The target was a DUF4404 family protein from Chloroflexota, possibly a single domain of it.

Target sequence: MAPEPLKKLQQEIEKTQASNDEQAASMADLRDHIQRAIDEPENAPGLLEALRDSFAQFQADHPQLAAAIQSAVDFLAESGV

Starting nanobody, numbered sequentially along the chain: QVQLQESGGGLVQAGGSLRLSCAASGSLSDFNRMGWYRQAPGKEREFVATILSSGSTNYADSVKGRFTISRDNAKNTVYLQMNSLKPEDTAVYYCAVRQFPLDDIFGVTEYWGQGTQVTVSS

Co-folded model of the target and the binder:
């Protein structure tokens, strides 16, 4: 069972249309990192790195995605990652 | 403060190869993103490739299969191996570093190099 903040982030990624190639690449990368962290908790630091990188990129164009990213970062930080 | 030193640009024939390097010096955090962007005359700067501290990479569709980004974390140096170069790859290539401080989980600092010219002739 995936943690609720990660599940919500997956849903927001599916709803979001990338505005440029860099955003599209970042969204594909996030999908992969989320799945790996769900599969193996030891992959959580890699997901945190990708989330922090992506937050600044999506904040202006996609505020709902950025909010889901922020919630996932907060979740991982509170989990000791 | 981070300083970036780019090298490896130049003039090359179509189909040829170049390797760009960018060394970062100064106070670079363990968690950072290094990357390459390019700007052709009359066009906006565009994403080429990025690599995270973990080794995770992303590429623009226009360079996939031809360009390879890599890094040496001990030297804080990022490389761009450019193969099968085309005239359309002619641009100023910029190295960029995005660094993520430990004490501000949403903070980010960005540094840019001066750029290095790559010219691909027919």
């Amino acid at each position: 069972m995936a943690p609720e903040p990660l599940k919500k982030l997956q849903q927001e990624i599916e709803k979001t249309q990338a505005s440029n190639d860099e955003q599209a690449a970042s969204m594909a990368d996030l999908r992969d990192h989320i799945q790996r962290a769900i599969d193996e908790p030891e992959n959580a630091p890699g997901l945190l790195e990708a989330l922090r990188d992506s937050f600044a990129q999506f904040q202006a164009d996609h505020p709902q995605l950025a909010a889901a990213i922020q919630s996932a970062v907060d979740f991982l930080a509170e989990s000791g990652v | 403060q981070v300083q970036l030193q780019e090298s490896g640009g130049g003039l090359v024939q179509a189909g040829g190869s170049l390797r760009l390097s960018c060394a970062a010096s100064g106070s670079l955090s363990d968690f950072n993103r290094m990357g390459w962007y390019r700007q052709a005359p009359g066009k906006e700067r565009e994403f080429v490739a990025t690599i995270l501290s973990s080794g995770s990479t992303n590429y623009a569709d226009s360079v996939k299969g031809r360009f390879t980004i890599s890094r040496d974390n001990a030297k804080n140096t990022v490389y761009l191996q450019m193969n099968s170069l085309k005239p359309e790859d002619t641009a100023v290539y910029y190295c960029a570093v995005r660094q993520f401080p430990l004490d501000d989980i949403f903070g980010v600092t960005e540094y840019w190099g001066q750029g290095t010219q790559v010219t691909v002739s027919s």

All structures and binding effects here were computed rather than measured, and may be mistaken.

## Trial 1: S56Q/V108L

We begin with S56Q in the binder's CDR2 loop and V108L in CDR3, which together ranked worse than the start. Both swaps enlarged a side chain, but neither design settled into a reliable pose, so there were no contacts to explain the difference. The starting sequence stayed.

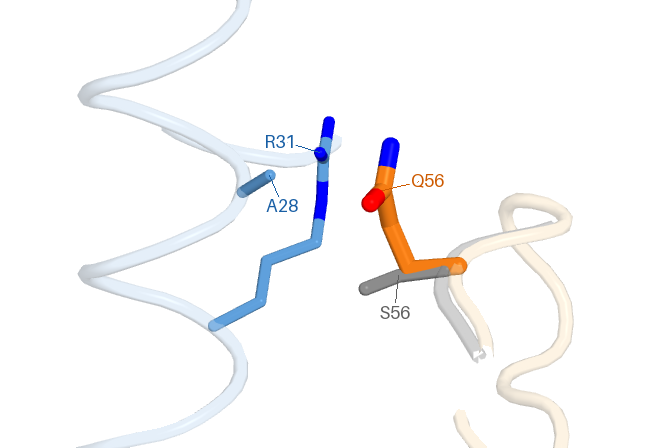
S56Q near target A28 and R31, with the old binder laid onto the new pose; close-ups show old side chains gray, new ones orange and target residues blue. The close-ups each come from a single predicted structure, whose polar contacts are dashed; the text counts only contacts that most of the models share.

## Trial 2: S56N

With S56N alone, the modelled interface improved, giving a new best design so far. A credible pose emerged, in which binder N56 hydrogen-bonded to target D29. Asparagine reaches further than serine, and its amide can donate to a carboxylate, which may have helped anchor CDR2.

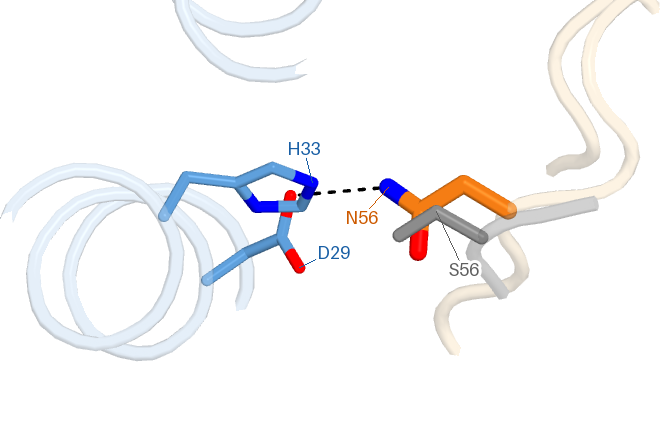
S56N with target D29 and H33.

## Trial 3: V108G

V108G, in CDR3, was predicted to be harmful and was dropped. The binder's valine had rested against target A56, and with glycine the pose became uncertain. Glycine has no side chain to cover that small nonpolar patch, and it may also have loosened the loop.

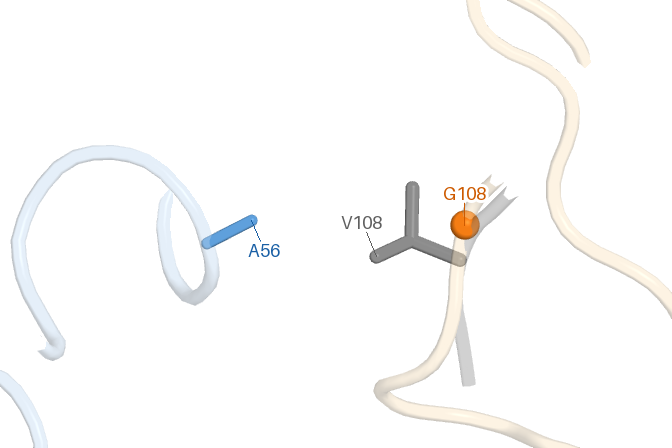
V108G with target A56.

## Trial 4: R33I/F100I

R33I/F100I ranked far worse and was discarded. In the binder's CDR1, R33 had formed salt bridges with target E22 and D53, while F100 in CDR3 had lain against target R52 and D53. The variant had no dependable pose. Isoleucine supplies neither a positive charge nor a flat ring, and either loss could have been responsible.

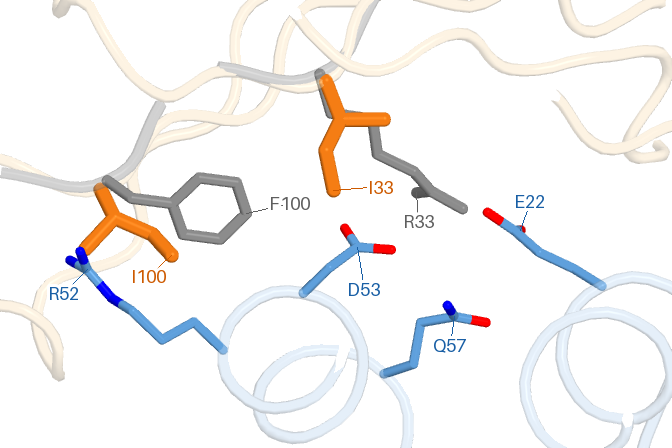
R33I/F100I laid onto the earlier design's pose, with target E22, R52, D53 and Q57.

## Trial 5: N58Q/D104N

N58Q/D104N was predicted to be harmless, ranking about level, and was not adopted. In CDR2, glutamine met target A25 as asparagine had. In CDR3, position 104 only grazed target R52, whether charged or neutral. Binder R98 lost a salt bridge to target D53, with no evident net cost.

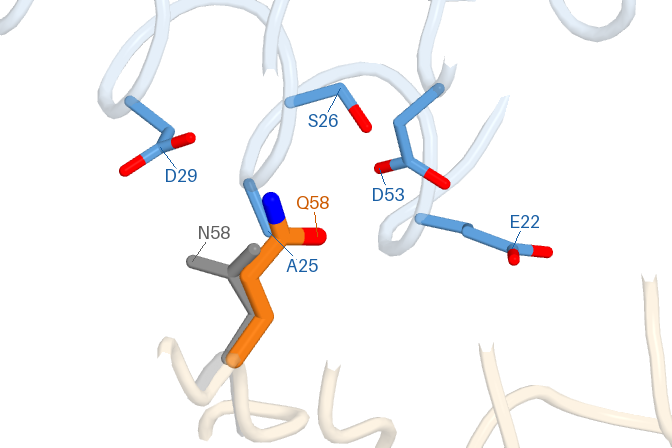
N58Q with target E22, A25, S26, D29 and D53.

## Trial 6: P101Y/F106R

The CDR3 pair P101Y/F106R was superior by the score and became the best design so far. The contacts did not readily explain why. Binder Y101 lacked the proline's backbone hydrogen bond to target R52, and R106 merely brushed target Q59, whereas the phenylalanine had covered target F55, Q70 and V73.

Elsewhere, binder I105 gained contact with target F55 but lost its backbone bond to R52. Binder L102 reached target R52, binder S54 gained a backbone bond to target E49, and binder F31 left both those residues. This rearrangement may have compensated.

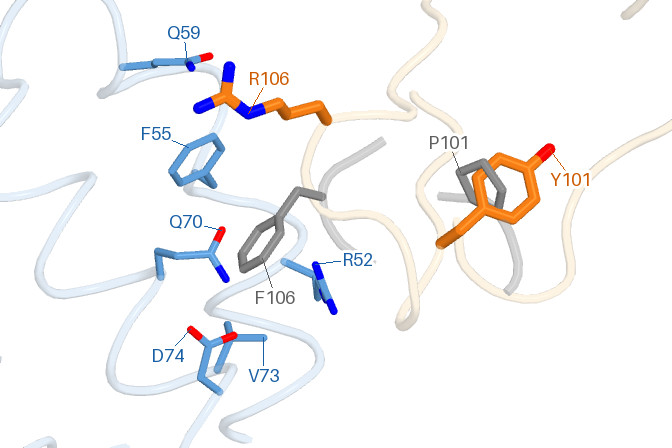
P101Y/F106R with target R52, F55, Q59, Q70, V73 and D74.

## Trial 7: I105T/R106F

The modelled interface deteriorated sharply with I105T/R106F, and neither swap was kept. Binder I105 had nestled among target R52, F55, Q70 and V73, but the smaller, more polar threonine made no lasting contact. The restored F106 reached target F55 and Q70, apparently too little to compensate in this version of the loop.

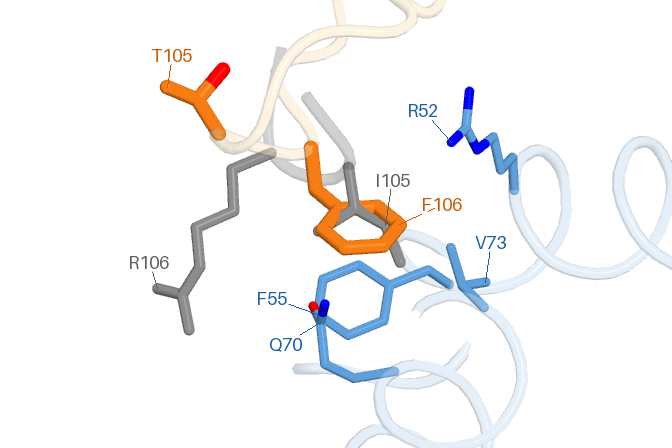
I105T/R106F with target R52, F55, Q70 and V73, the old binder laid onto the new pose.

## Trial 8: F100Y/R106F

F100Y/R106F was expected to reduce affinity and was set aside. Binder Y100 added a hydrogen bond to target D53 but gave up the phenylalanine's contact with E49. Binder F106 again covered target F55, Q70 and V73, while the contacts gained in trial 6 disappeared. An added hydrogen bond thus did not guarantee a better design.

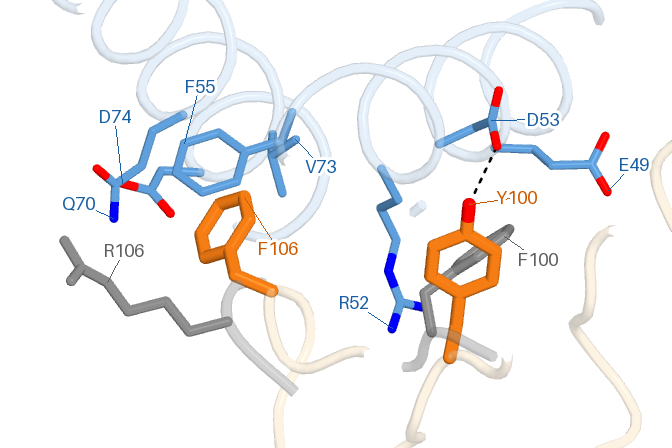
F100Y/R106F with target E49, R52, D53, F55, Q70, V73 and D74.

## Trial 9: S54A/I105V

S54A/I105V was far inferior by the score, so the trial 6 design stayed. In CDR2, binder S54 had hydrogen-bonded to target E49 through both backbone and side chain, and alanine lacks the hydroxyl. Valine shortened the side chain that had lain against target R52, F55, Q70 and V73. No reliable pose remained, and either trimming could have contributed.

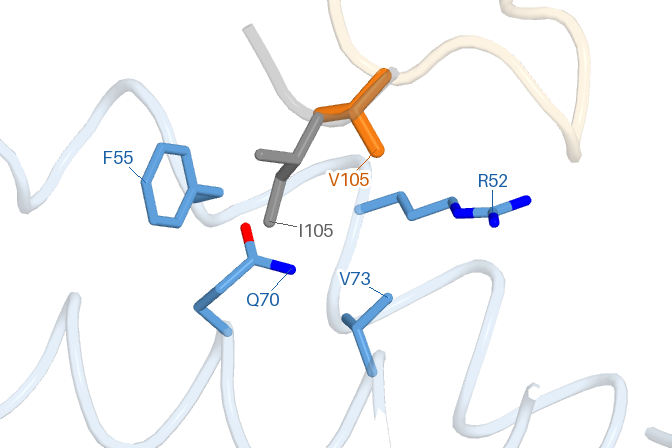
I105V with target R52, F55, Q70 and V73.

## Trial 10: T50D

The single CDR2 swap T50D was predicted to be very harmful and was rejected. Binder T50 had sat at the edge of target E22, and with aspartate the pose became uncertain. Repulsion between neighbouring carboxylates was the likely cause: even a position with little contact can be sensitive to charge.

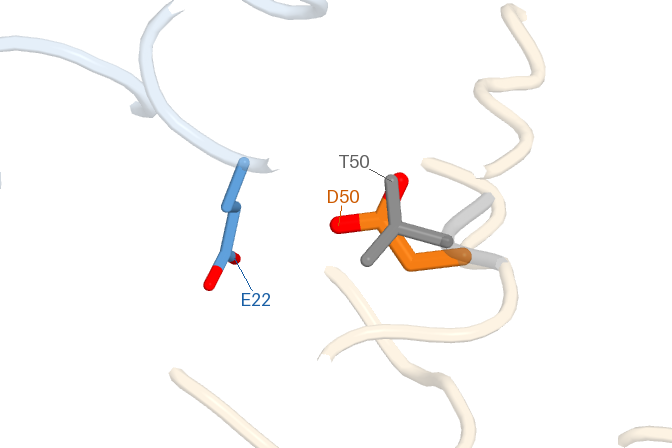
T50D laid onto the earlier design's pose, with target E22.

## Trial 11: R106F/V108F

R106F/V108F was expected to enhance affinity greatly and became the best design so far. Binder F106 exchanged the arginine's glancing contact with target Q59 for a broad seat on R52, F55, I69, Q70 and V73, a largely nonpolar patch suited to a ring. Binder F108 covered target A56, as valine had. Binder F31 returned to target E49 and R52, Y101 made a backbone bond to target R52, and the trial 6 gains vanished.

R106F had also appeared in two losing pairs, so its context seemed to matter. The two rings may have cooperated, but neither swap was tested alone.

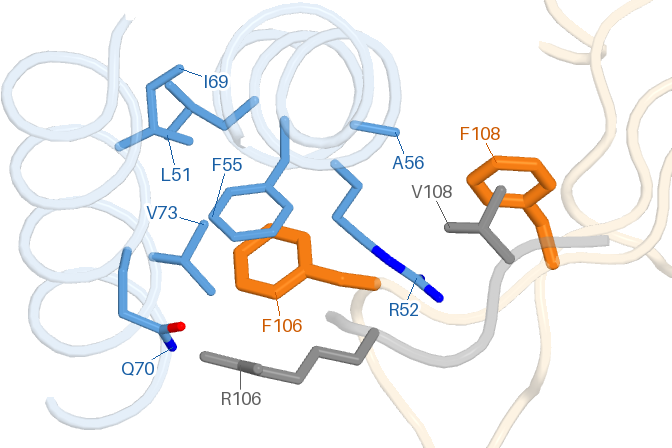
R106F/V108F with target L51, R52, F55, A56, I69, Q70 and V73.

## Trial 12: F106M

With F106M, the design ranked far worse, and phenylalanine stayed. Methionine still touched target F55, Q70 and V73 but lost R52 and I69, while binder R98 gained a hydrogen bond to the backbone of target D53. In this loop, a broad, rigid ring apparently filled the site better than a flexible nonpolar chain.

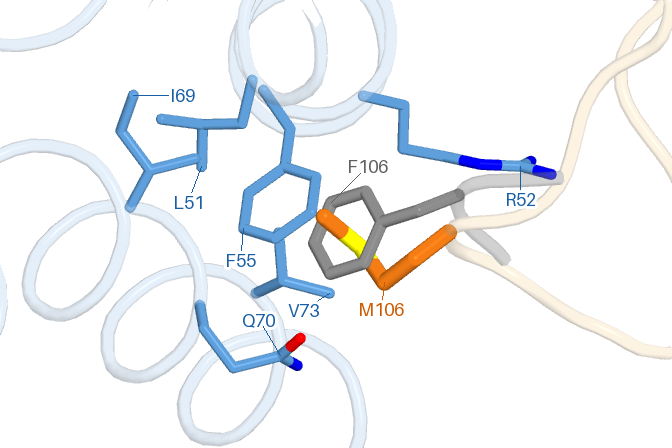
F106M with target L51, R52, F55, I69, Q70 and V73.

## Trial 13: F31L/S54D

F31L/S54D was expected to reduce affinity severely and went no further. In CDR1, binder F31 had leaned on target E49 and R52, and binder S54 had hydrogen-bonded to that same glutamate. The variant had no trustworthy pose. Placing an acid beside target E49 was a plausible cause, though the lost ring could also have mattered.

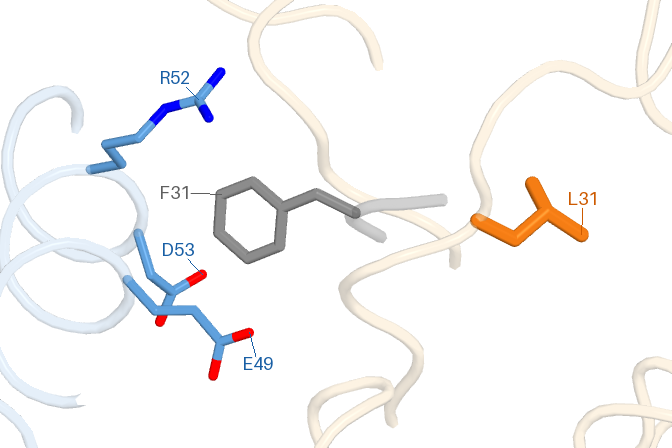
F31L laid onto the earlier design's pose, with target E49, R52 and D53.

## Trial 14: S54E/N56D

Under S54E/N56D the modelled interface deteriorated badly, and the pair was dropped. Binder S54 and N56 had hydrogen-bonded to target E49 and D29, respectively. Each replacement instead put a negative charge beside its former partner. Binder D56 kept a hydrogen bond to target H33, but that probably could not offset the repulsion.

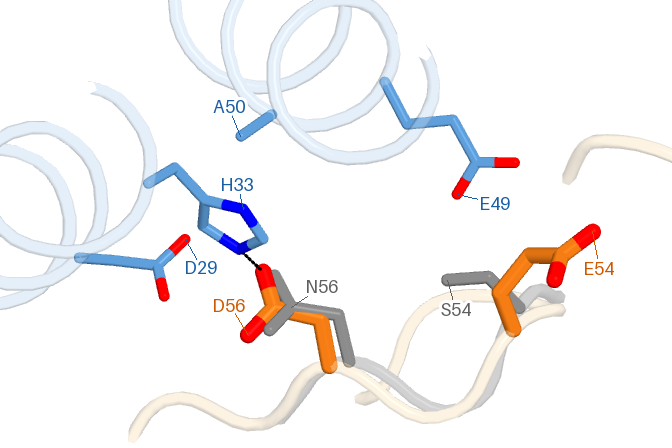
S54E/N56D with target D29, H33, E49 and A50.

## Trial 15: L102D/I105T

L102D/I105T was predicted to be helpful and became the best design so far. CDR3 position 102 had no steady target contact before or after. Binder T105 kept the isoleucine's backbone bond to target R52 but lost its packing on R52 and V73. New backbone bonds joined binder S53 and S54 to target E49, and binder D104 to target R52. Meanwhile, binder F31 lost its contacts and F106 slipped off target I69.

The gain may have come from a better-seated backbone. Unlike in trial 7, threonine entered a loop where F106 already occupied the nonpolar patch.

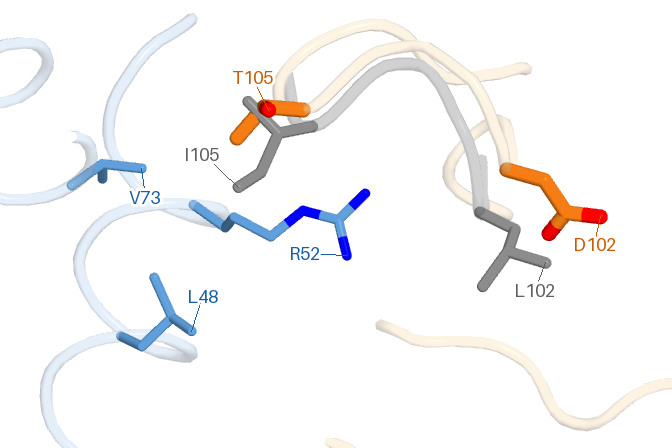
L102D/I105T with target L48, R52 and V73.

## Trial 16: F100V/F108Y

F100V/F108Y ranked worse and was not kept. Binder V100 lost the ring's contact with target R52, while Y108 still covered target A56. The backbone bonds from binder D104 and T105 to target R52 also disappeared. F100 may have helped hold that arginine in place, though the tyrosine could not be cleared of blame.

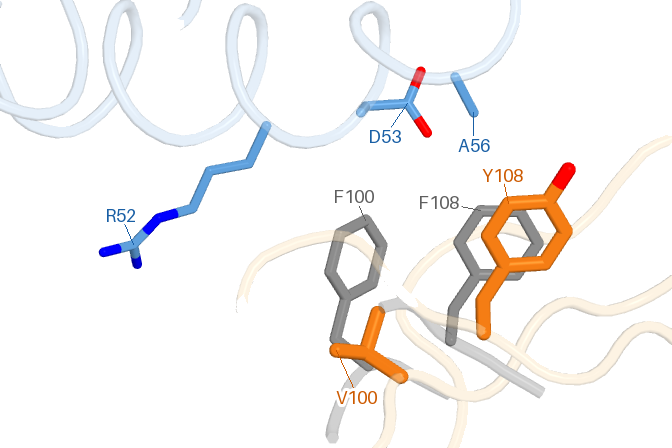
F100V/F108Y with target R52, D53 and A56.

## Trial 17: L52F/S54D

The CDR2 pair L52F/S54D was much inferior by the score and was discarded. Binder F52 lay against target E49 and D53 just as leucine had, but D54 replaced the serine's hydrogen bonds to target E49 with a like-charge encounter. Binder D104 lost its backbone bond to target R52, and new contacts from binder S53, N56 and R98 did not rescue the design. Repulsion again seemed the likeliest explanation.

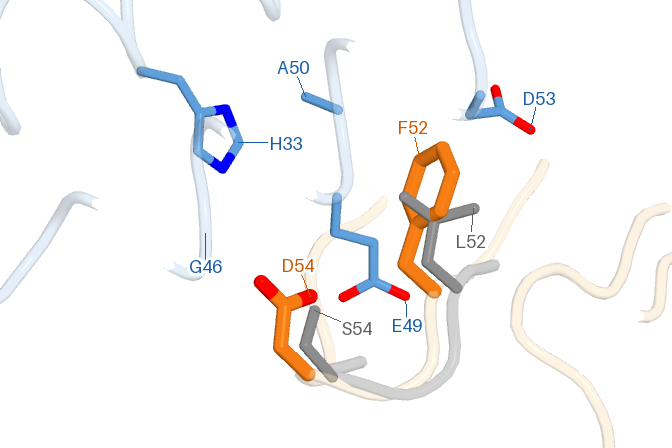
L52F/S54D with target H33, G46, E49, A50 and D53.

## What this target wants

The best design overall came from trial 15. It carried S56N/P101Y/L102D/I105T/V108F, ranked far better than the start and had a confidently predicted interface.

Final sequence: QVQLQESGGGLVQAGGSLRLSCAASGSLSDFNRMGWYRQAPGKEREFVATILSSGNTNYADSVKGRFTISRDNAKNTVYLQMNSLKPEDTAVYYCAVRQFYDDDTFGFTEYWGQGTQVTVSS

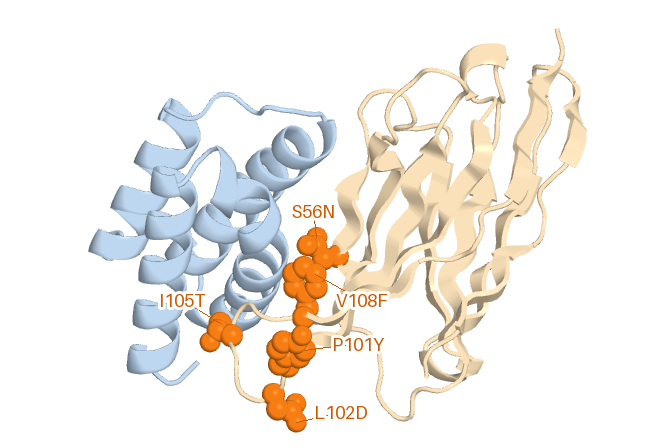
The whole final complex, with the target pale blue, the binder pale orange and side chains that differ from the start as orange spheres.

The predictions favored meeting the acidic residues on the target's helices with positive charge or neutral hydrogen-bond donors. Binder R33 paired with target E22 and D53, S53 and S54 with target E49, and N56 with target D29 and H33. Binder L52 added packing on target E49 and D53, while framework Y37 and F47 met the region around target E22.

In CDR3, the predictions favored aromatic rings: binder F106 on target R52, F55, Q70 and V73, F100 against target R52, and F108 over target A56. Binder positions 104 and 105 held target R52 through their backbone, and the side chain preferred at 105 seemed to depend on its neighbours.

The predictions argued against acids at binder positions 50, 54 and 56, methionine in place of F106, and glycine at 108. Variants that removed R33 or F100 also fared poorly, though those swaps, like the acids at 54 and 56, were tested only in pairs. Negative charge was accommodated at binder position 102, which made no steady contact with the target.